A tryptophan on a β-strand marks this site on the Imm33 domain-containing immunity protein from Actinomycetes. The binder is a nanobody, and both chains are numbered sequentially, not by an antibody scheme. Every structure and every effect on binding described here comes from computation, not experiment.

Target: MEFIPNAGACLATLNVINRTGVVRWMVRVPSQMPADNGWQIMSHLDTTEYLNDLANWQIVDFNDLCAIEPALIGIWDMPVGSDLQIVRDDRIRIFDTPTGREIPVEAWYVPPDKRA

Starting nanobody: QVQLVESGGGLVQPGGSLRLSCVASGFTFDDNAHGYMGWFRQAPGKEREGLSRIHLVIKGLTSYSDSVKGRFTISRDNAKNTVYLQMNSLKPEDTAVYYCARILAAYEDPEVEYYWGQGTQVTVSS

Predicted complex (target, then binder):
Amino acid sequence: MEFIPNAGACLATLNVINRTGVVRWMVRVPSQMPADNGWQIMSHLDTTEYLNDLANWQIVDFNDLCAIEPALIGIWDMPVGSDLQIVRDDRIRIFDTPTGREIPVEAWYVPPDKRA
Amino acid sequence: QVQLVESGGGLVQPGGSLRLSCVASGFTFDDNAHGYMGWFRQAPGKEREGLSRIHLVIKGLTSYSDSVKGRFTISRDNAKNTVYLQMNSLKPEDTAVYYCARILAAYEDPEVEYYWGQGTQVTVSS
């Protein structure tokens, strides 16, 4: 299932992949491989100790994670260096972690086939 | 109880280099899954300017202001609970008091809290 053309692969924690937790934190780091889009997707359950254990991470297709959490479609084209949080209250909101500013819905990525 | 102590400032000629250090106590870098350390500066008569930040856990997650990108490099050594700023190609306009900061988002509502060091003076002059 392809929400985003050529989205590539990323890293996600097992709590995200297995749906044990919900997606909470998303960071984008520089990548050495074209297929690796640089995103790292983490759950609300992921402690520092959990994140420091490589066994708790897997390489996955970014589109597969969009099926788990559709809000990830909206962050797709945000730049390397992004550190974002999803807050779920009266609606889904996305915040820039270092500044606390909300990313307005107008800035969310919209796939080409869903713009019209 | 959070304390941040900067060091490594001083007088340097234009084109020179300095390395600032910031030692943290009262918390451990490795225990801050969502935390950053950052470097800021304030010149006389100006507002405090953010220069760079580094994530305390995620490797490779750094950012730089346009004014220092390519000249300054942030790094960390979690075993020493220390963050560094390598400053190269220094210019007179880099003269300022340099501060390190701990940057935290609040749980469930990403409000950002700052904890500041006392600062270290950097003077770039012939």

That tryptophan, the target's Trp25, meets His34 of the binder's CDR1, while binder Tyr36 hydrogen-bonds to target Asp83. CDR2 covers the target's Val27, Met42 and Thr48, and CDR3 reaches its Val87, Phe95 and Thr99. All edits are to the binder.

The first variant combines Asp30Gly and Ala106Asp. Asp30 makes a backbone hydrogen bond to target Thr48, and Ala106 grazes target Arg24. The modelled interface improves, and both edits enter the running best. Gly30 keeps the bond and Asp106 finds no steady partner, but binder Ala105 now meets target Pro98, and binder Tyr107 meets Val87 and Phe95. CDR3 may have settled closer, through either edit.

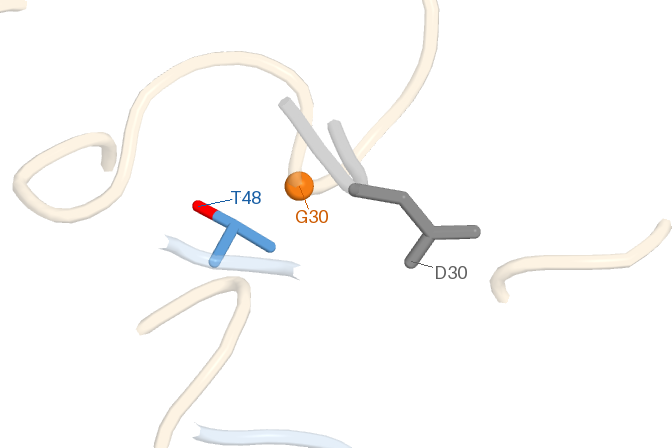
Asp30Gly beside target Thr48, with the old side chain gray, the new residue orange and the target blue. In every panel, a dashed line is a polar contact in that particular model; the text goes by what most predictions agree on, which may be fewer bonds.

Ile58Arg replaces a CDR2 side chain lying against target Trp25, Val27 and Met42. The modelled interface deteriorates. Arginine keeps Trp25, reaches target Trp57 and hydrogen-bonds to Gln40, but leaves Val27 and Met42, a nonpolar patch that probably suits isoleucine better.

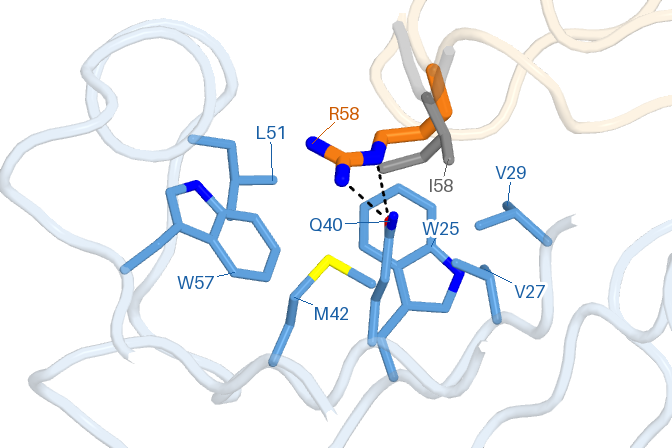
Ile58Arg among target Trp25, Val27, Gln40, Met42 and Trp57.

His34Arg comes with Leu61Ala. His34 rests on target Trp25 and Thr97, and Leu61 on Val27, Gly81 and Asp83. Here the modelled interface deteriorates sharply, and the binder cannot be placed reliably. Losing either the histidine ring or the leucine's bulk could be responsible.

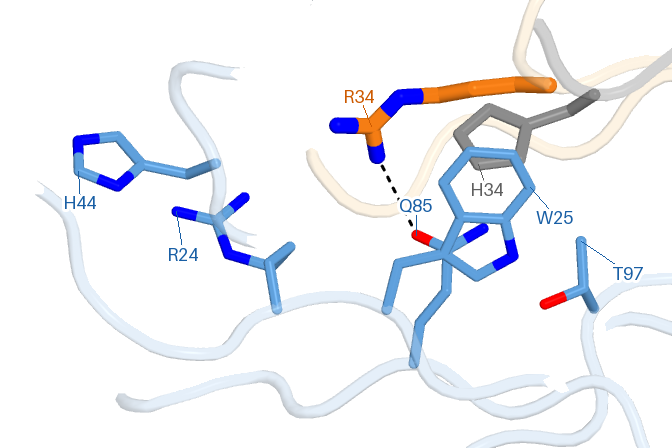
His34Arg with target Arg24, Trp25 and Thr97.

Leu61Arg alters the same leucine, alongside Tyr107Glu, which removes a CDR3 ring lying against target Arg24, Gln85, Val87 and Phe95. A large deterioration of the modelled interface follows, with no dependable pose. Both edits put charge where there was packing, and this variant cannot separate them.

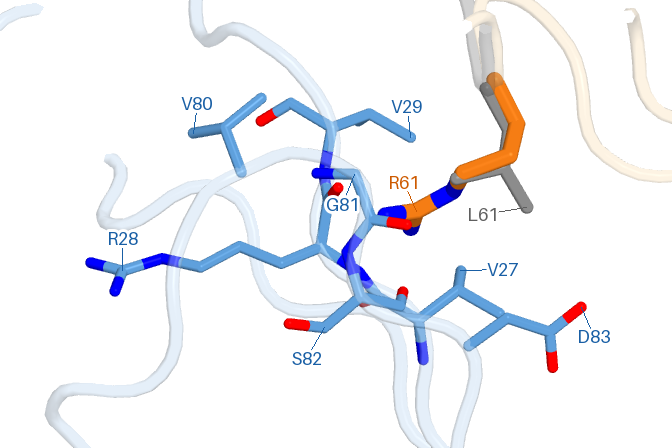
Leu61Arg laid onto the earlier design's pose, near target Val27, Gly81 and Asp83.

Gly60Ala and Val112Ile each add a carbon. Gly60 skims target Val29 and Pro30, while Val112 sits against Thr99. The modelled interface deteriorates. Ala60 now presses on Val29 and Ile112 keeps Thr99, but binder Ala105 loses target Pro98. These mixed changes offer no clear explanation.

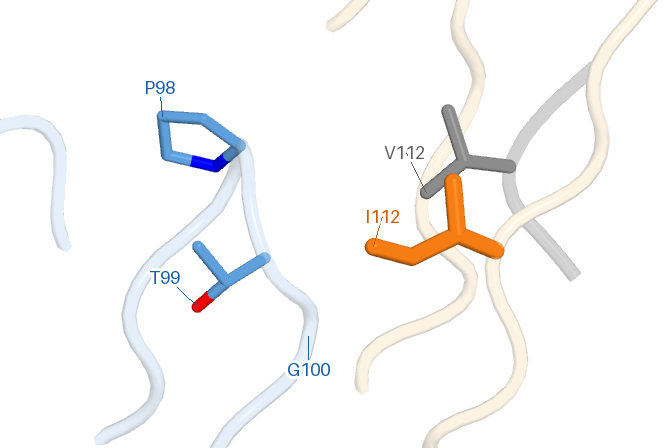
Val112Ile beside target Pro98, Thr99 and Gly100.

Tyr107Glu returns, removing the same ring, now with Asp109Thr at a position lacking steady target contact. The modelled interface improves, and both edits are carried forward. Glu107 makes a backbone hydrogen bond to target Arg24, Thr109 brushes Arg24 and Gln85, and binder Ile103 gains target Pro98. CDR1's backbone bonding to Thr48 also shifts. Glutamate may suit the nearby arginine's charge, though neither edit is isolated. Its acceptance here points to Leu61Arg as the likelier problem in the earlier pairing.

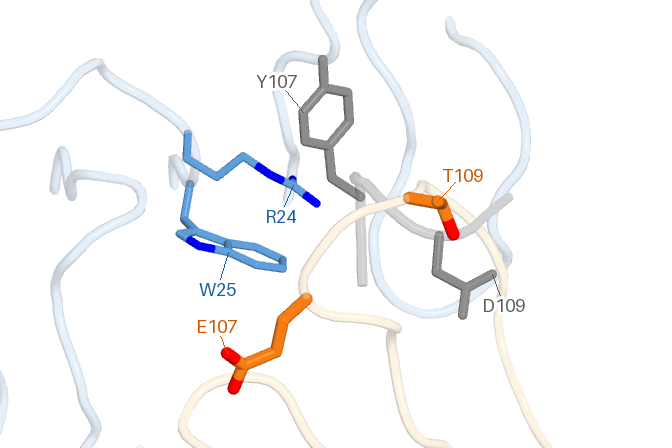
Tyr107Glu and Asp109Thr near target Arg24 and Trp25, with the old binder laid onto the new pose.

Ala105Pro changes a CDR3 residue that now only lightly touches target Gln85 and Thr97. With this single edit the modelled interface improves, so proline joins the running best. It lies against Thr97, and binder Tyr114 gains a hydrogen bond to the backbone of target Pro98. The compact ring plausibly fills a small gap while stiffening the loop.

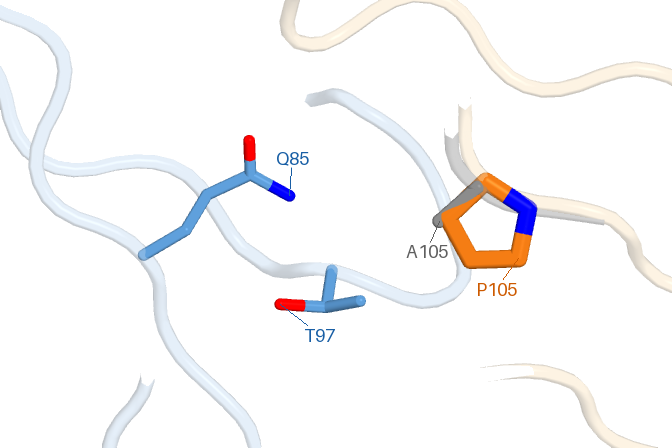
Ala105Pro with target Gln85 and Thr97.

Val57Gln edits the CDR2 residue resting on Thr48 and Leu51 of a target helix. The modelled interface deteriorates severely, leaving no trustworthy arrangement. A polar amide is probably a poor match for this largely nonpolar contact.

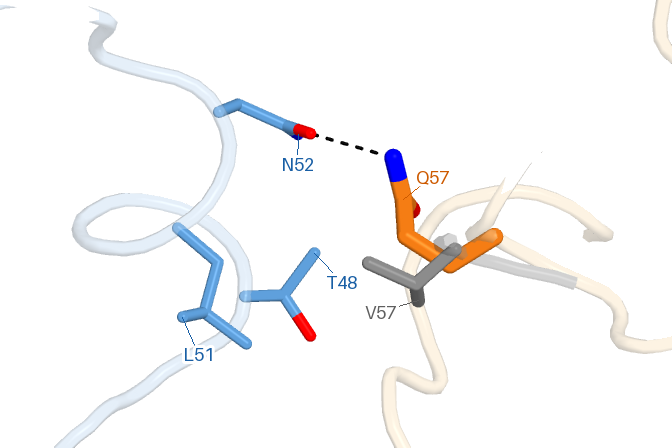
Val57Gln beside target Thr48, Leu51 and Asn52.

Arg53Trp and Glu108Tyr introduce two aromatic rings. Arg53 leans on target Pro98, whereas Glu108 hardly reaches Arg24. The result is a deterioration of the modelled interface. Tyr108 stays peripheral and Trp53 holds no steady contact, so the lost packing against Pro98 is the likelier cause.

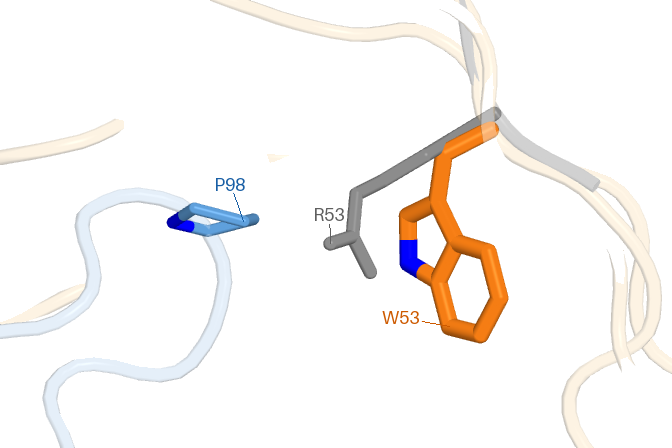
Arg53Trp with target Pro98.

Asp31Glu is paired with Leu61His. Asp31 grazes target Thr48, and Leu61 now contacts Val27, Val29, Gly81 and Asp83. The modelled interface deteriorates greatly, and the binder's position becomes uncertain. A polar ring may fit badly against the two valines, although Asp31Glu could contribute.

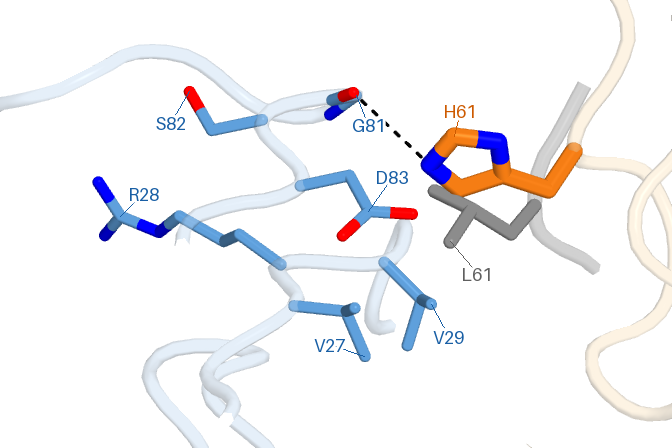
Leu61His among target Val27, Val29, Gly81 and Asp83.

The next variant carries His55Arg and Ile103Val. His55 lies at the edge of contact with target Asp83, and Ile103 covers Pro98. The modelled interface deteriorates steeply, even though Arg55 forms a salt bridge with Asp83. Val103 scarcely reaches Pro98, binder Arg53 and Val112 lose it, and binder His34 loses a hydrogen bond to target Trp25. A new charge pair apparently cannot repay those losses.

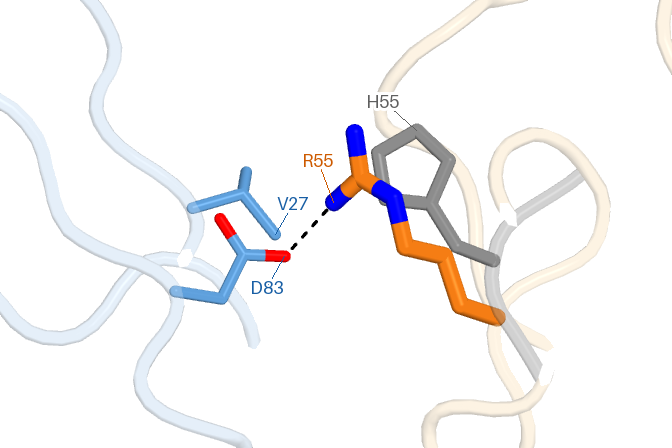
His55Arg near target Val27 and Asp83.

Ala33His enlarges a residue loosely touching target Asp46, Thr47, Thr48 and Leu51, while Ile103Arg replaces the isoleucine on Pro98. Relative to the running best, the modelled interface deteriorates. His33 lies against Thr48 and Leu51, with a backbone hydrogen bond to Thr48, and Arg103 bonds to Pro98's backbone. However, binder Val112 and Tyr114 lose Pro98, and Leu61 loses target Val27, which may outweigh the gains.

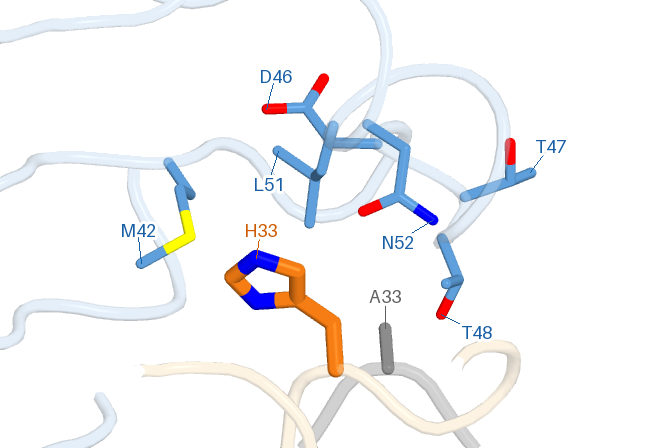
Ala33His with target Asp46, Thr47, Thr48 and Leu51.

Leu61Val, made alone, shortens the side chain spanning target Val27, Val29, Gly81 and Asp83. The modelled interface deteriorates by a wide margin. Valine retains Val27 and Gly81 but misses Val29 and Asp83, suggesting that this position needs leucine's reach as well as its nonpolar character.

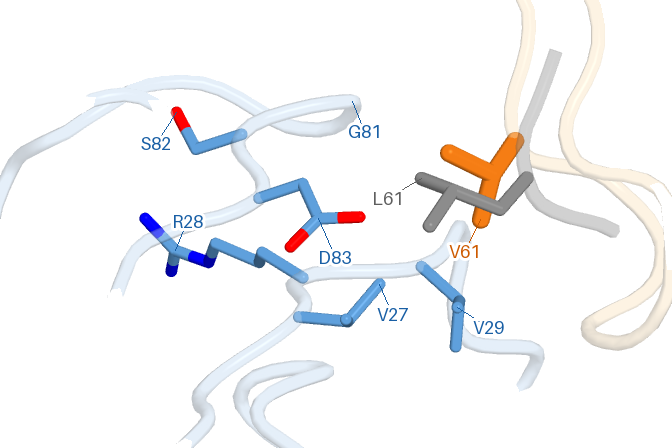
Leu61Val among target Val27, Val29, Gly81 and Asp83.

Ile58Pro accompanies Thr109Arg. Ile58 sits on target Val27, and Thr109 brushes Arg24 and Gln85. The modelled interface deteriorates heavily, and no reliable complex emerges. Proline might distort CDR2, or the new arginine might repel Arg24.

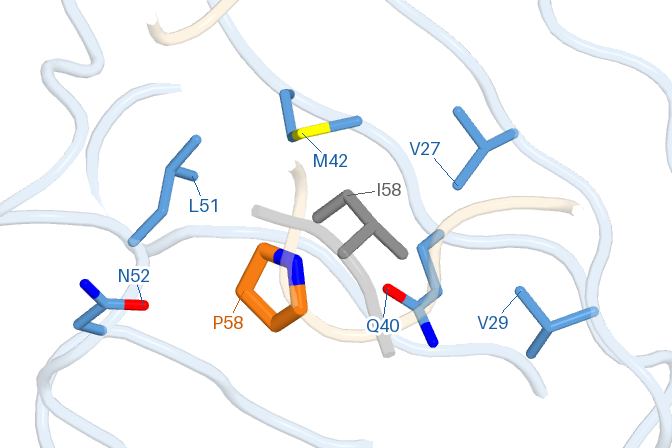
Ile58Pro laid onto the earlier design's pose, near target Val27, Val29 and Met42.

Arg53Met and Val57Phe change the residues resting on target Pro98 and on Thr48 and Leu51, respectively. The modelled interface holds about level, and the running best stays as it is. Met53 keeps Pro98 and Phe57 adds target Asn52, while binder His34 loses its bond to Trp25 and Leu61 loses Val27. Both edited positions seem to tolerate substitutes that preserve nonpolar packing, though opposing effects could be cancelling.

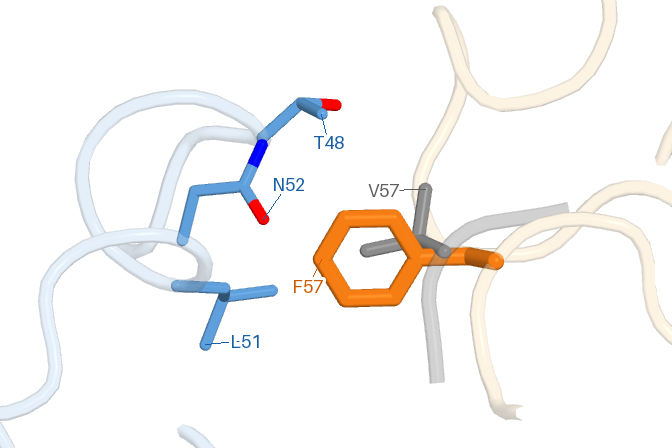
Val57Phe beside target Thr48, Leu51 and Asn52.

Pro105Leu exchanges the ring against target Thr97 for a longer, branched side chain. The modelled interface deteriorates drastically, with no credible pose to inspect. Since alanine and proline are both accommodated, leucine is probably too bulky, and it also gives up proline's restraint on the loop.

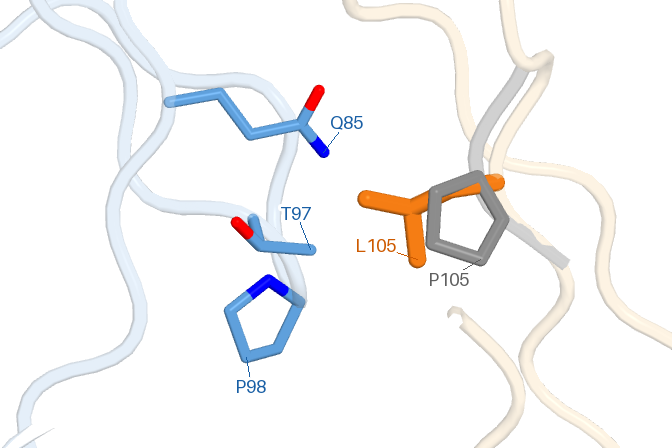
Pro105Leu with target Gln85, Thr97 and Pro98.

Asp31Asn is combined with Tyr36Ile. Asp31 only skims target Thr48, whereas Tyr36 hydrogen-bonds to Asp83 and lies against both Asp83 and Pro98. The modelled interface deteriorates sharply, and the binder has no well-defined placement. Isoleucine lacks tyrosine's hydroxyl and reach, making it the likelier cause, though it is not tested alone.

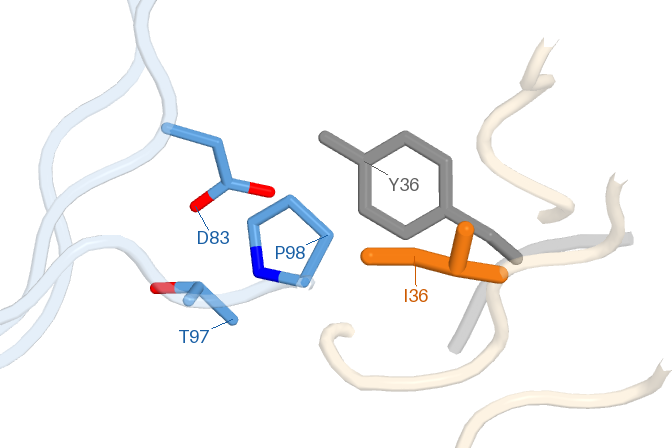
Tyr36Ile laid onto the earlier design's pose, near target Asp83, Thr97 and Pro98.

The best design overall carries Asp30Gly, Ala105Pro, Ala106Asp, Tyr107Glu and Asp109Thr. Its modelled interface improves greatly on the starting one and is predicted with confidence.

Final nanobody: QVQLVESGGGLVQPGGSLRLSCVASGFTFGDNAHGYMGWFRQAPGKEREGLSRIHLVIKGLTSYSDSVKGRFTISRDNAKNTVYLQMNSLKPEDTAVYYCARILPDEETPEVEYYWGQGTQVTVSS

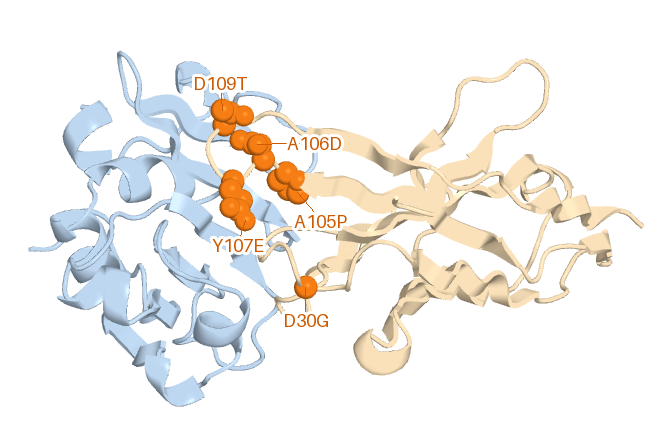
The whole final complex, with the target pale blue, the binder pale orange and the side chains that differ from the start as orange spheres.

The predictions favor a binder that covers the target's nonpolar strand surface and surrounds its Pro98 loop. In CDR2, the clearest preferences are leucine at 61, long enough to span target Val27, Val29, Gly81 and Asp83, isoleucine at 58 against Val27, and a nonpolar residue at 57 against Thr48 and Leu51. In CDR3, they favor proline at 105 against target Thr97.

Paired edits give less certain support for keeping binder His34 on target Trp25, Tyr36 on Asp83, and both Ile103 and a long, flexible side chain at 53 on Pro98. Binder Val112 and Tyr114 complete the contacts around that proline, and Pro110 covers target Val87 and Phe95. Gly30 and Glu107 contribute backbone hydrogen bonds, so those binder positions may allow more freedom.

The predictions disfavor a polar side chain at 57, a charged one at 58, a shorter one at 61 and a bulky one at 105, along with new hydrogen bonds or salt bridges that come at the cost of packing on target Val27 or Pro98.